# Substitutions at an antibody interface with a DUF3592 protein

Target, a DUF3592 domain-containing protein from Flavobacteriaceae: MSKFNSKSFNDIKINPWGFGLIFFIVGVYFMANDFKLPSFFLFEKTNEVRATIVEIKPTYGIKGRVLQLLIYEYKVEDSLYQDRVKAGFGYGYKHVGDQLLVEYSVNNPQKNEVIGQY

Starting antibody Fv: VH: EVQLVESGGGLVKPGGSLRLSCAASGFTFSDVIMNWVRQAPGKGLEWVGRIFLKKAGYPTDYAAPVKGRFTISRDDSKNTLYLQMNSLKSEDTAVYYCTTMGTYYEGDHVRGYWGQGTLVTVSS VL: QSVLTQPPSVSGAPGQRVTISCTGSSSNPGGFFNVYWYQQLPGTAPKLIIYGNDDRASGVPDRFSASKSGPSASLAITGLQAEDEADYYCQSTGPTASNAYVFGTGTKVTVL

Structure prediction before any mutation:
Amino acid sequence: MSKFNSKSFNDIKINPWGFGLIFFIVGVYFMANDFKLPSFFLFEKTNEVRATIVEIKPTYGIKGRVLQLLIYEYKVEDSLYQDRVKAGFGYGYKHVGDQLLVEYSVNNPQKNEVIGQY
Amino acid sequence: EVQLVESGGGLVKPGGSLRLSCAASGFTFSDVIMNWVRQAPGKGLEWVGRIFLKKAGYPTDYAAPVKGRFTISRDDSKNTLYLQMNSLKSEDTAVYYCTTMGTYYEGDHVRGYWGQGTLVTVSS
Amino acid sequence: QSVLTQPPSVSGAPGQRVTISCTGSSSNPGGFFNVYWYQQLPGTAPKLIIYGNDDRASGVPDRFSASKSGPSASLAITGLQAEDEADYYCQSTGPTASNAYVFGTGTKVTVL
Repeated sequence: MSKFNSKSFNDIKINPWGFGLIFFIVGVYFMANDFKLPSFFLFEKTNEVRATIVEIKPTYGIKGRVLQLLIYEYKVEDSLYQDRVKAGFGYGYKHVGDQLLVEYSVNNPQKNEVIGQY
Repeated sequence: EVQLVESGGGLVKPGGSLRLSCAASGFTFSDVIMNWVRQAPGKGLEWVGRIFLKKAGYPTDYAAPVKGRFTISRDDSKNTLYLQMNSLKSEDTAVYYCTTMGTYYEGDHVRGYWGQGTLVTVSS
Repeated sequence: QSVLTQPPSVSGAPGQRVTISCTGSSSNPGGFFNVYWYQQLPGTAPKLIIYGNDDRASGVPDRFSASKSGPSASLAITGLQAEDEADYYCQSTGPTASNAYVFGTGTKVTVL
């Protein structure tokens, strides 16, 4: 059952459609991205690296469907970095040890985005 | 029932070598990142190293105090994890545990299994 | 140096609440790294009780709970019982491959 299910039938008050719609869209965006903002690389040098999935947790997508939250790790020189991504459309079923292609900022390697799969 | 059983501990002189084994059962060993953790008598837990899966080519990482002296390997056909310890020092005296740590895998909500440990004593 | 600092000991009477802090530098246990908690009963191997900052491992009573805020993590035991007397360790990831996992200094819980 989705956590944003609109089945709260007769208790819904009519609100200004513009603000209600905007709030709903923002909420859906956050839920779909595990409350993670996308990384922007404007005017930044970036590199690519293979990251390894080191942990998988259950999470919820739109409509409350169970998805995989992939915790991945990548190395830049000798430093380790970890981040997370929901396995939405196009990820397929993942296992620990599977690899992801990650783009990261050279000057701030914690800033990264998953850009592909292997 | 999941079991991890370490063996091969004992008394060894400084500069010597020792090989520990960890026999695993009750889970798909080949799907799990495995770790060695040690605990000196009366002291806290210290991570020793880890070994990844066959699909990644079995990469290993080692804690700084043991890097270059210890080697982790695994034989997935025997469900066995190994720790080769060379150039042993007195500060390597500890109980050695094999463990899955807290790794969470799909279908197994928690993989926090530990063996009972095997004692390694490095003394003249 | 990546160090997770815990109080050496805490104590409480049966039925009371105790908490164990786990504090690192701004890089540990802060940021995105997960914190785990282990219980070690006297003479036994460690046992995972909390993973992923606040999730209880299978079979762990709900009187155990945990949280993480920035560089600090906390384990709480409510309804303290005699069998809770043990050493407790936090653990997180470290900043390098040669320091990939870091354990806390350990806390002895005593039940009065």

The site lies mainly on the target's strands. Glu73, Asp98 and Lys57 form salt bridges with H:Arg50, H:Lys55 and L:Asp55, respectively, while Glu55 accepts hydrogen bonds, Val96 offers nonpolar surface and Leu80 presents its backbone. H: and L: mark the antibody's heavy and light chains, and target residues have no prefix. Numbering is sequential along each chain.

All structures, and all gains, losses and neutral effects, are computed rather than measured. Each mutant is compared with its parent, the best design so far.

## The heavy-chain loops and their light-chain neighbours

Mutant 1 changes H:glutamate 106 to lysine, L:phenylalanine 32 to serine and L:tyrosine 51 to glutamine. The glutamate hydrogen-bonds to Tyr93, while the rings graze Gln82 and Glu55, respectively. The set is predicted to be very harmful. H:Lys106 finds no steady partner, and the other two contacts stay marginal. Either charge reversal or the loss of aromatic bulk could be responsible.

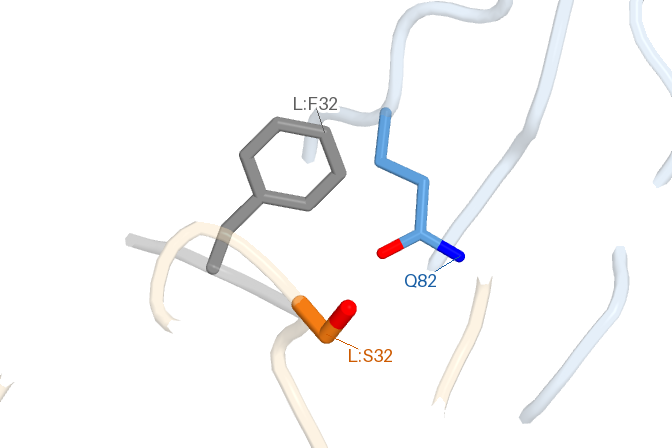
L:phenylalanine 32 to serine beside Gln82, with the old side chain gray, the new one orange and the target blue. Throughout, dashed lines are the polar contacts of just the one model drawn; some don't hold up in repeat predictions, and the text doesn't count them.

Mutant 2 changes H:tyrosine 105 to glutamate, L:glycine 94 to tyrosine and L:proline 95 to leucine. H:Tyr105 brushes Ile56 and Val96, the glycine lies near Leu80, and the proline shares a backbone hydrogen bond with Leu80. The predicted effect is harmful. H:Glu105 bonds to the Val96 backbone, L:Tyr94 stays peripheral, and the Leu80 bond passes to L:Ala97, suggesting an unfavorable rearrangement of CDR-L3.

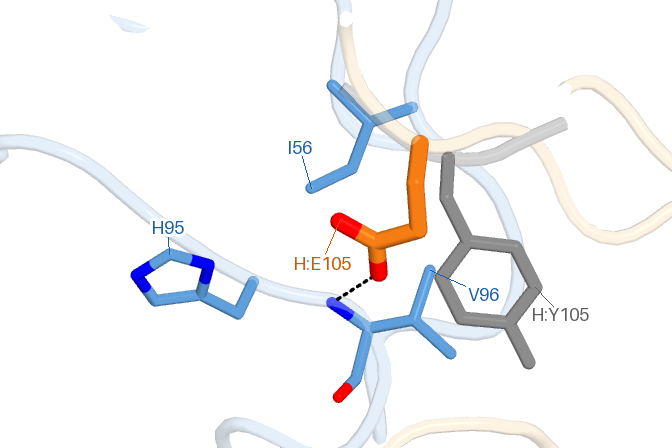
H:tyrosine 105 to glutamate, with Ile56, His95 and Val96.

In mutant 3, H:isoleucine 33 to valine shortens a side chain resting on Val96, and L:aspartate 55 to glutamate lengthens the partner of Lys57. Together they are predicted to be harmful. The valine still meets Val96, but the salt bridge disappears and the antibody shifts. That bridge may depend on side-chain length as well as charge.

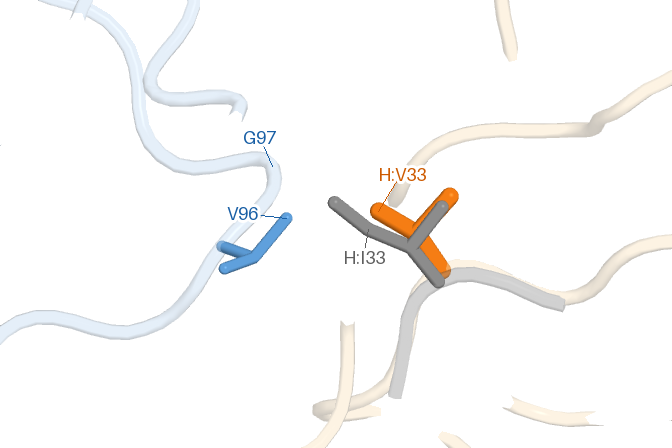
H:isoleucine 33 to valine, with Val96 and Gly97.

## CDR-L1 and the Leu80 strand

Mutant 4 changes L:glycine 30 to asparagine, at a position with no lasting target contact. The substitution is predicted to be helpful, and this mutant becomes the parent. The asparagine hydrogen-bonds to the Leu80 backbone, lies against Tyr81 and pairs its own backbone with that of Gln82, probably fastening the loop to the strand. Elsewhere, H:Tyr105 gains a bond to the Ile56 backbone and H:Ile33 leaves Val96.

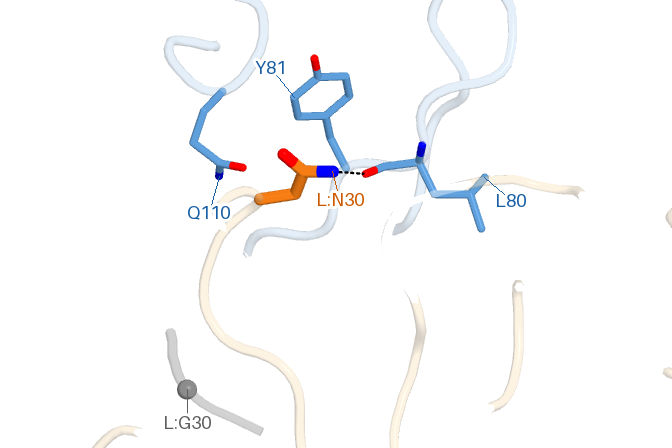
L:glycine 30 to asparagine, with Leu80, Tyr81 and Gln110.

Mutant 5 alters that same contact with Leu80, Tyr81 and Gln82, changing L:asparagine 30 to serine. This is predicted to be harmful. Serine only skims Tyr81, Gln82 and Gln110; although polar, it seems too short to reproduce the amide's bonding.

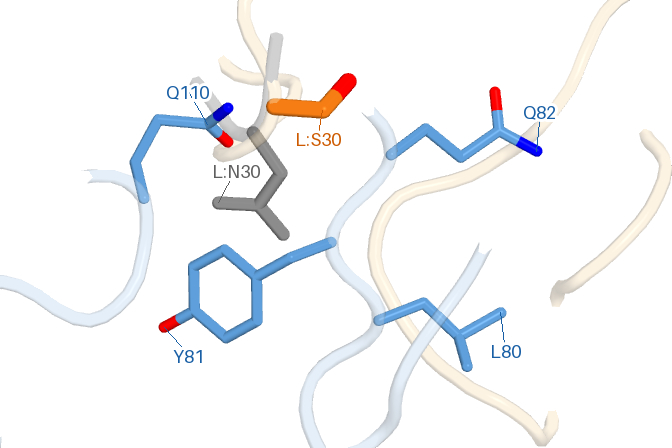
L:asparagine 30 to serine, with Leu80, Tyr81, Gln82 and Gln110.

Mutant 6 changes the strand-bound L:asparagine 30 to aspartate and L:alanine 97 to lysine. The alanine touches Lys75 and Leu80 and shares a backbone bond with Asp78. The pair is predicted to be strongly harmful. The antibody moves, L:Asp30 disengages, and L:Lys97 keeps the packing without the Asp78 bond. Aspartate's side chain cannot donate a hydrogen bond, and the lysine sits by the like-charged Lys75, so both may contribute.

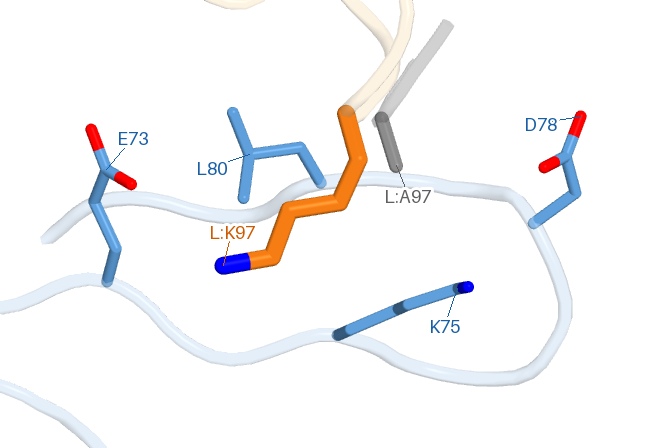
L:alanine 97 to lysine, with Glu73, Lys75, Asp78 and Leu80.

## CDR-H2 and CDR-L3

Mutant 7 changes H:leucine 53 to isoleucine, H:lysine 55 to arginine and L:threonine 96 to valine. The original residues contact Gly97, Asp98 and Asp78, respectively. The combination is predicted to be harmful. Isoleucine retains Gly97, and arginine keeps the salt bridge while adding contacts from His95 to Gly97. However, valine leaves Asp78, and L:Gly52 and L:Thr93 lose their holds on Lys57 and Gln82. Such losses may outweigh the local gains.

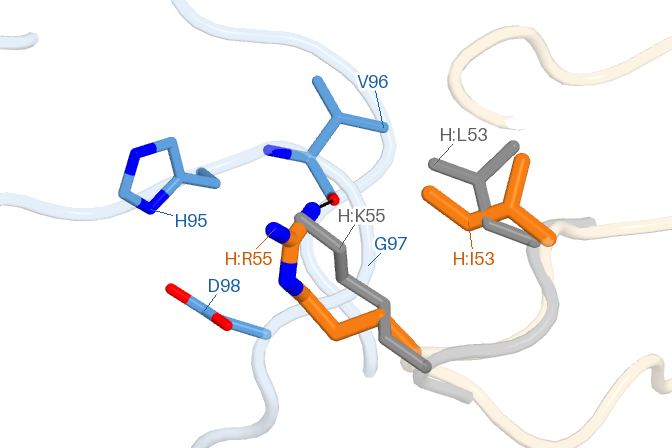
H:lysine 55 to arginine and H:leucine 53 to isoleucine, with His95 through Asp98.

Mutant 8 changes H:alanine 56 to leucine and H:threonine 103 to serine, replacing residues that just reach Gln99 and Val96, respectively. Predicted to be helpful, the pair is carried forward. Leucine lies against Gly97 and Gln99, while serine grazes Val54. In the shifted pose, H:Ile33 meets Val54 and Val96, though H:Leu53 and H:Tyr105 lose contacts. Better nonpolar packing is plausible, but neither substitution is tested alone.

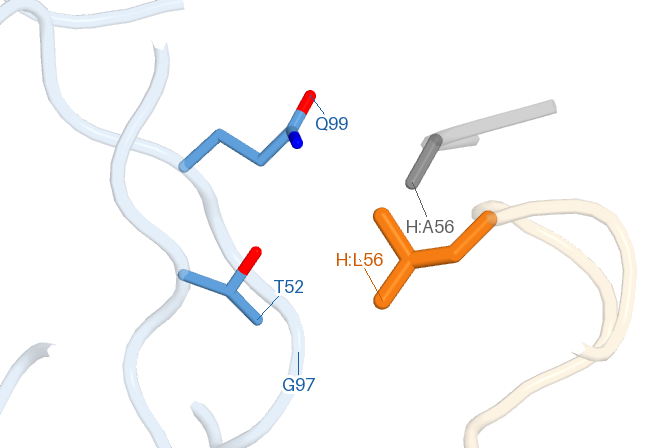
H:alanine 56 to leucine, with Thr52, Gly97 and Gln99.

Mutant 9 changes L:proline 95 to valine at the backbone bond with Leu80. It is predicted to be harmless but no better, so the parent stays. The bond survives and apparently does not need the proline ring.

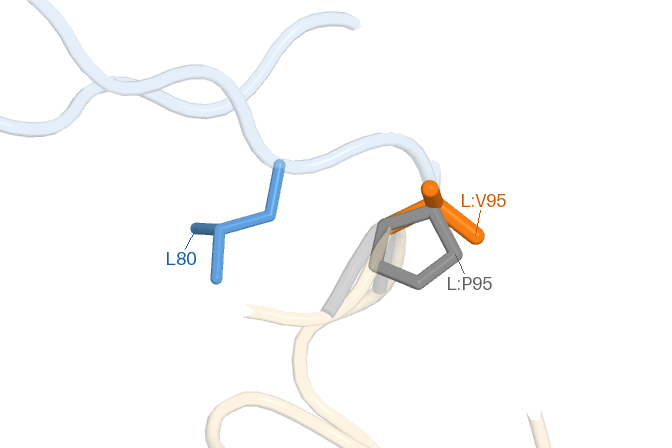
L:proline 95 to valine, with Leu80.

## Around Glu55, Lys57 and Glu73

Mutant 10 changes L:asparagine 34 to methionine and L:glycine 52 to glutamate. The asparagine hydrogen-bonds to Glu55, and the glycine backbone to Lys57. The prediction is a very harmful effect. Methionine loses the Glu55 bond, and glutamate forms a salt bridge with Lys57 but crowds Glu55. Repulsion between the acids may exceed the benefit of that bridge.

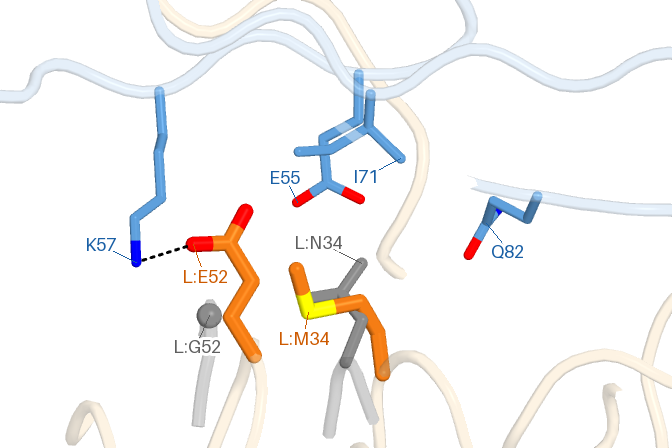
L:glycine 52 to glutamate and L:asparagine 34 to methionine, with Glu55, Lys57, Ile71 and Gln82.

Mutant 11 changes H:arginine 50 to asparagine and H:glycine 102 to lysine. The arginine pairs with Glu73, and the glycine sits at the edge of Glu55. This mutant is predicted to be severely harmful. The antibody cannot be placed reliably, so its new contacts are unknown. Removing the salt bridge is a likely cause, although the added lysine may also interfere.

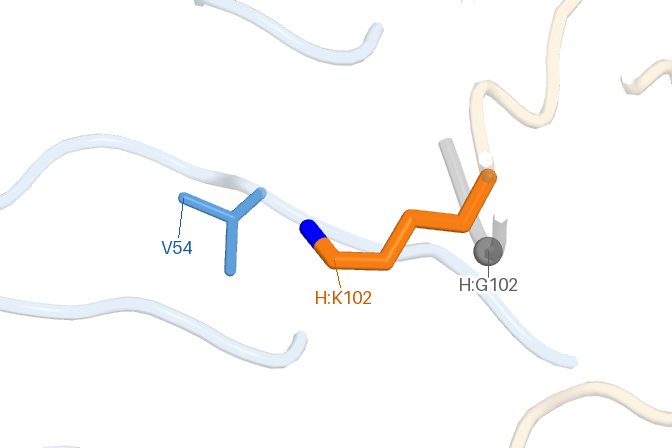
H:glycine 102 to lysine, with Val54.

Mutant 12 changes H:serine 103 to tryptophan and L:threonine 93 to tyrosine, at light contacts with Val54 and Gln82, respectively. The pair is predicted to be harmless, with no gain, and is not retained. Both new residues hydrogen-bond to Glu55; tryptophan spans Glu55 to Pro58, and tyrosine covers Ile71 and Gln82. These richer contacts do not explain the unchanged result.

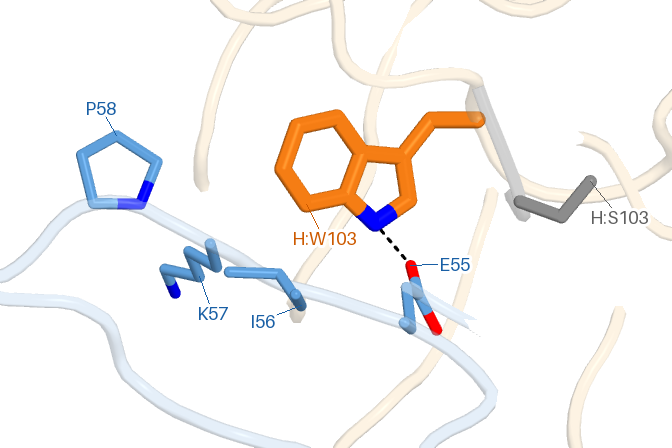
H:serine 103 to tryptophan, with Glu55, Ile56, Lys57 and Pro58.

## The Gly97 region, CDR-H3 and CDR-L1

Mutant 13 changes H:lysine 55 to histidine and L:proline 95 to histidine. The lysine touches Gly97 and pairs with Asp98, while the proline bonds to Leu80. The predicted effect is neutral, leaving the parent in place. H:His55 trades the salt bridge for a bond to the Gly97 backbone, which may compensate, and L:His95 keeps the Leu80 bond.

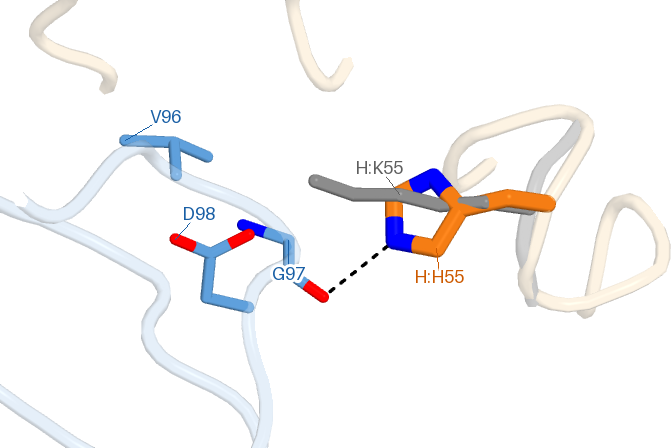
H:lysine 55 to histidine, with Val96, Gly97 and Asp98.

Mutant 14 changes H:glycine 102 to leucine, on the fringe of Glu55. It is predicted to be harmless and is not carried forward. Leucine only brushes Val54 and Glu55, suggesting room for bulk but little to grip.

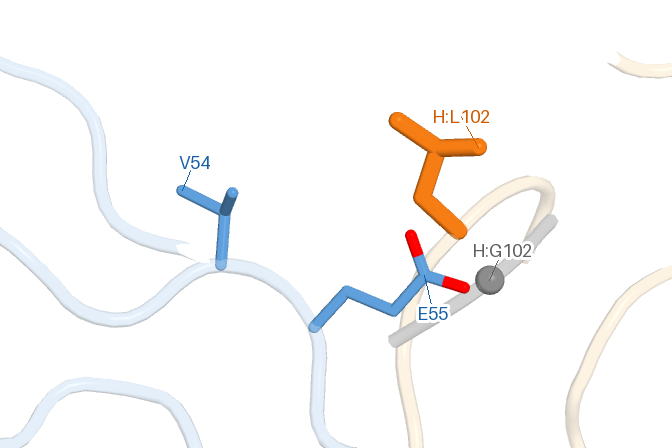
H:glycine 102 to leucine, with Val54 and Glu55.

Mutant 15 changes H:leucine 56 to tyrosine and L:phenylalanine 32 to glutamine. The leucine rests on Gly97 and Gln99, and in this parent the phenylalanine covers Ile71 and Gln82 through Arg84. These substitutions are predicted to be harmful together. The pose shifts, tyrosine bonds to the Gln99 backbone, and glutamine merely grazes Gln82 and Gln110. Losing the phenylalanine's broad contact may be the main cost.

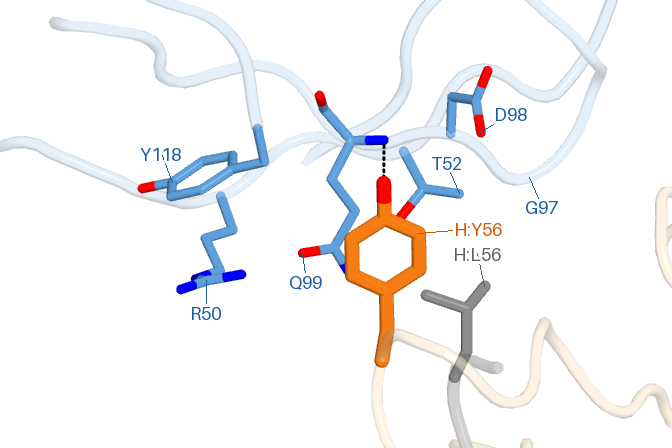
H:leucine 56 to tyrosine, with Thr52, Gly97, Asp98 and Gln99.

Mutant 16 changes L:asparagine 30 to glycine, L:glycine 31 to asparagine and L:tyrosine 101 to glycine. In this parent, L:Asn30 only loosely meets the Leu80 strand and Gln110, L:Gly31 is near Gln110, and the tyrosine has no stable target contact. The set is predicted to be harmless, and the parent is kept. The L:Gly30 backbone bonds to Gln110 and L:Asn31 to the Leu80 backbone, so the neighbouring amide may stand in for the one removed.

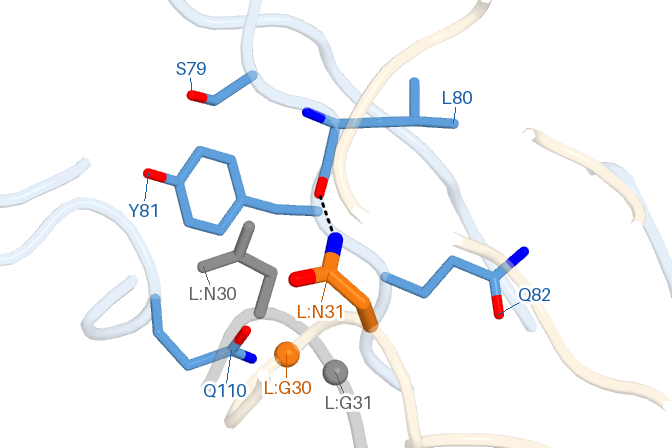
L:asparagine 30 to glycine and L:glycine 31 to asparagine, with Ser79 through Gln82 and Gln110.

Mutant 17 changes H:leucine 56 to asparagine, H:glycine 102 to alanine and H:glutamate 106 to aspartate. The leucine contacts Gly97 and Gln99, the glycine skims Glu55, and the glutamate now lacks a steady partner. The combination is predicted to be helpful and is kept. Asparagine bonds to the Gly97 backbone, while alanine stays marginal and aspartate unengaged. H:Tyr105 settles against Lys57 and Pro58, and L:Asn34 loses its Glu55 bond. The gain may reflect the new hydrogen bond, a better-seated CDR-H3, or both.

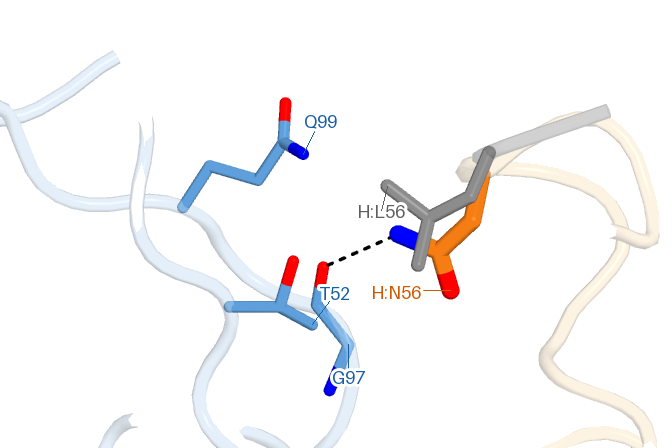
H:leucine 56 to asparagine, with Thr52, Gly97 and Gln99.

## The interface as a whole

Mutant 17 is the best design, with a confidently modelled interface and a large predicted improvement over the start. It carries L:Asn30, H:Asn56, H:Ala102, H:Ser103 and H:Asp106.

Final design: VH: EVQLVESGGGLVKPGGSLRLSCAASGFTFSDVIMNWVRQAPGKGLEWVGRIFLKKNGYPTDYAAPVKGRFTISRDDSKNTLYLQMNSLKSEDTAVYYCTTMASYYDGDHVRGYWGQGTLVTVSS VL: QSVLTQPPSVSGAPGQRVTISCTGSSSNPNGFFNVYWYQQLPGTAPKLIIYGNDDRASGVPDRFSASKSGPSASLAITGLQAEDEADYYCQSTGPTASNAYVFGTGTKVTVL

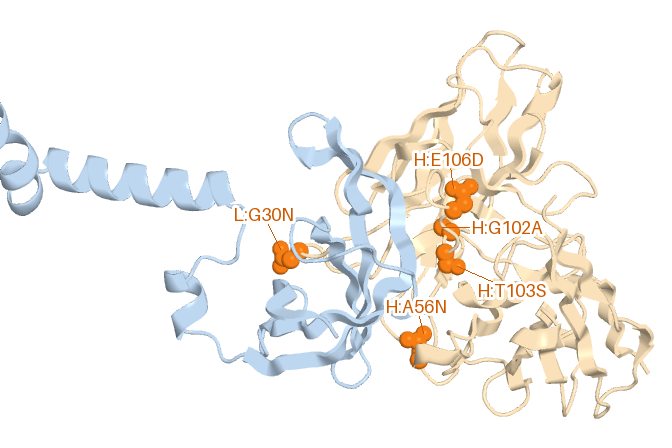
The final complex, with the target pale blue, the antibody pale orange and side chains that differ from the start as orange spheres.

The predictions favor matched partners for the target's charges: H:Arg50 for Glu73, the short L:Asp55 for Lys57, and the L:Tyr36 hydroxyl for Glu55. H:Lys55 pairs with Asp98, although histidine appears tolerable there. Nonpolar and aromatic side chains supply the packing, with H:Ile33 on Val54 and Val96, H:Phe52 on Thr52, and H:Tyr105 and L:Tyr51 along Lys57.

They also favor hydrogen bonds to exposed target backbone, from asparagine at H:56 near Gly97 and from the main chain of L:95 at Leu80. Asparagine at L:30 is the only gain shown by a lone substitution, although its bonds loosen in later poses.

On evidence mostly from combined substitutions, the predictions argue against placing like charges beside Glu55 or Lys75, removing H:Arg50, lengthening L:Asp55, or replacing L:Phe32 with a polar residue. Extra bulk at H:102, H:103 or L:93 brings no predicted benefit, even where it adds contacts.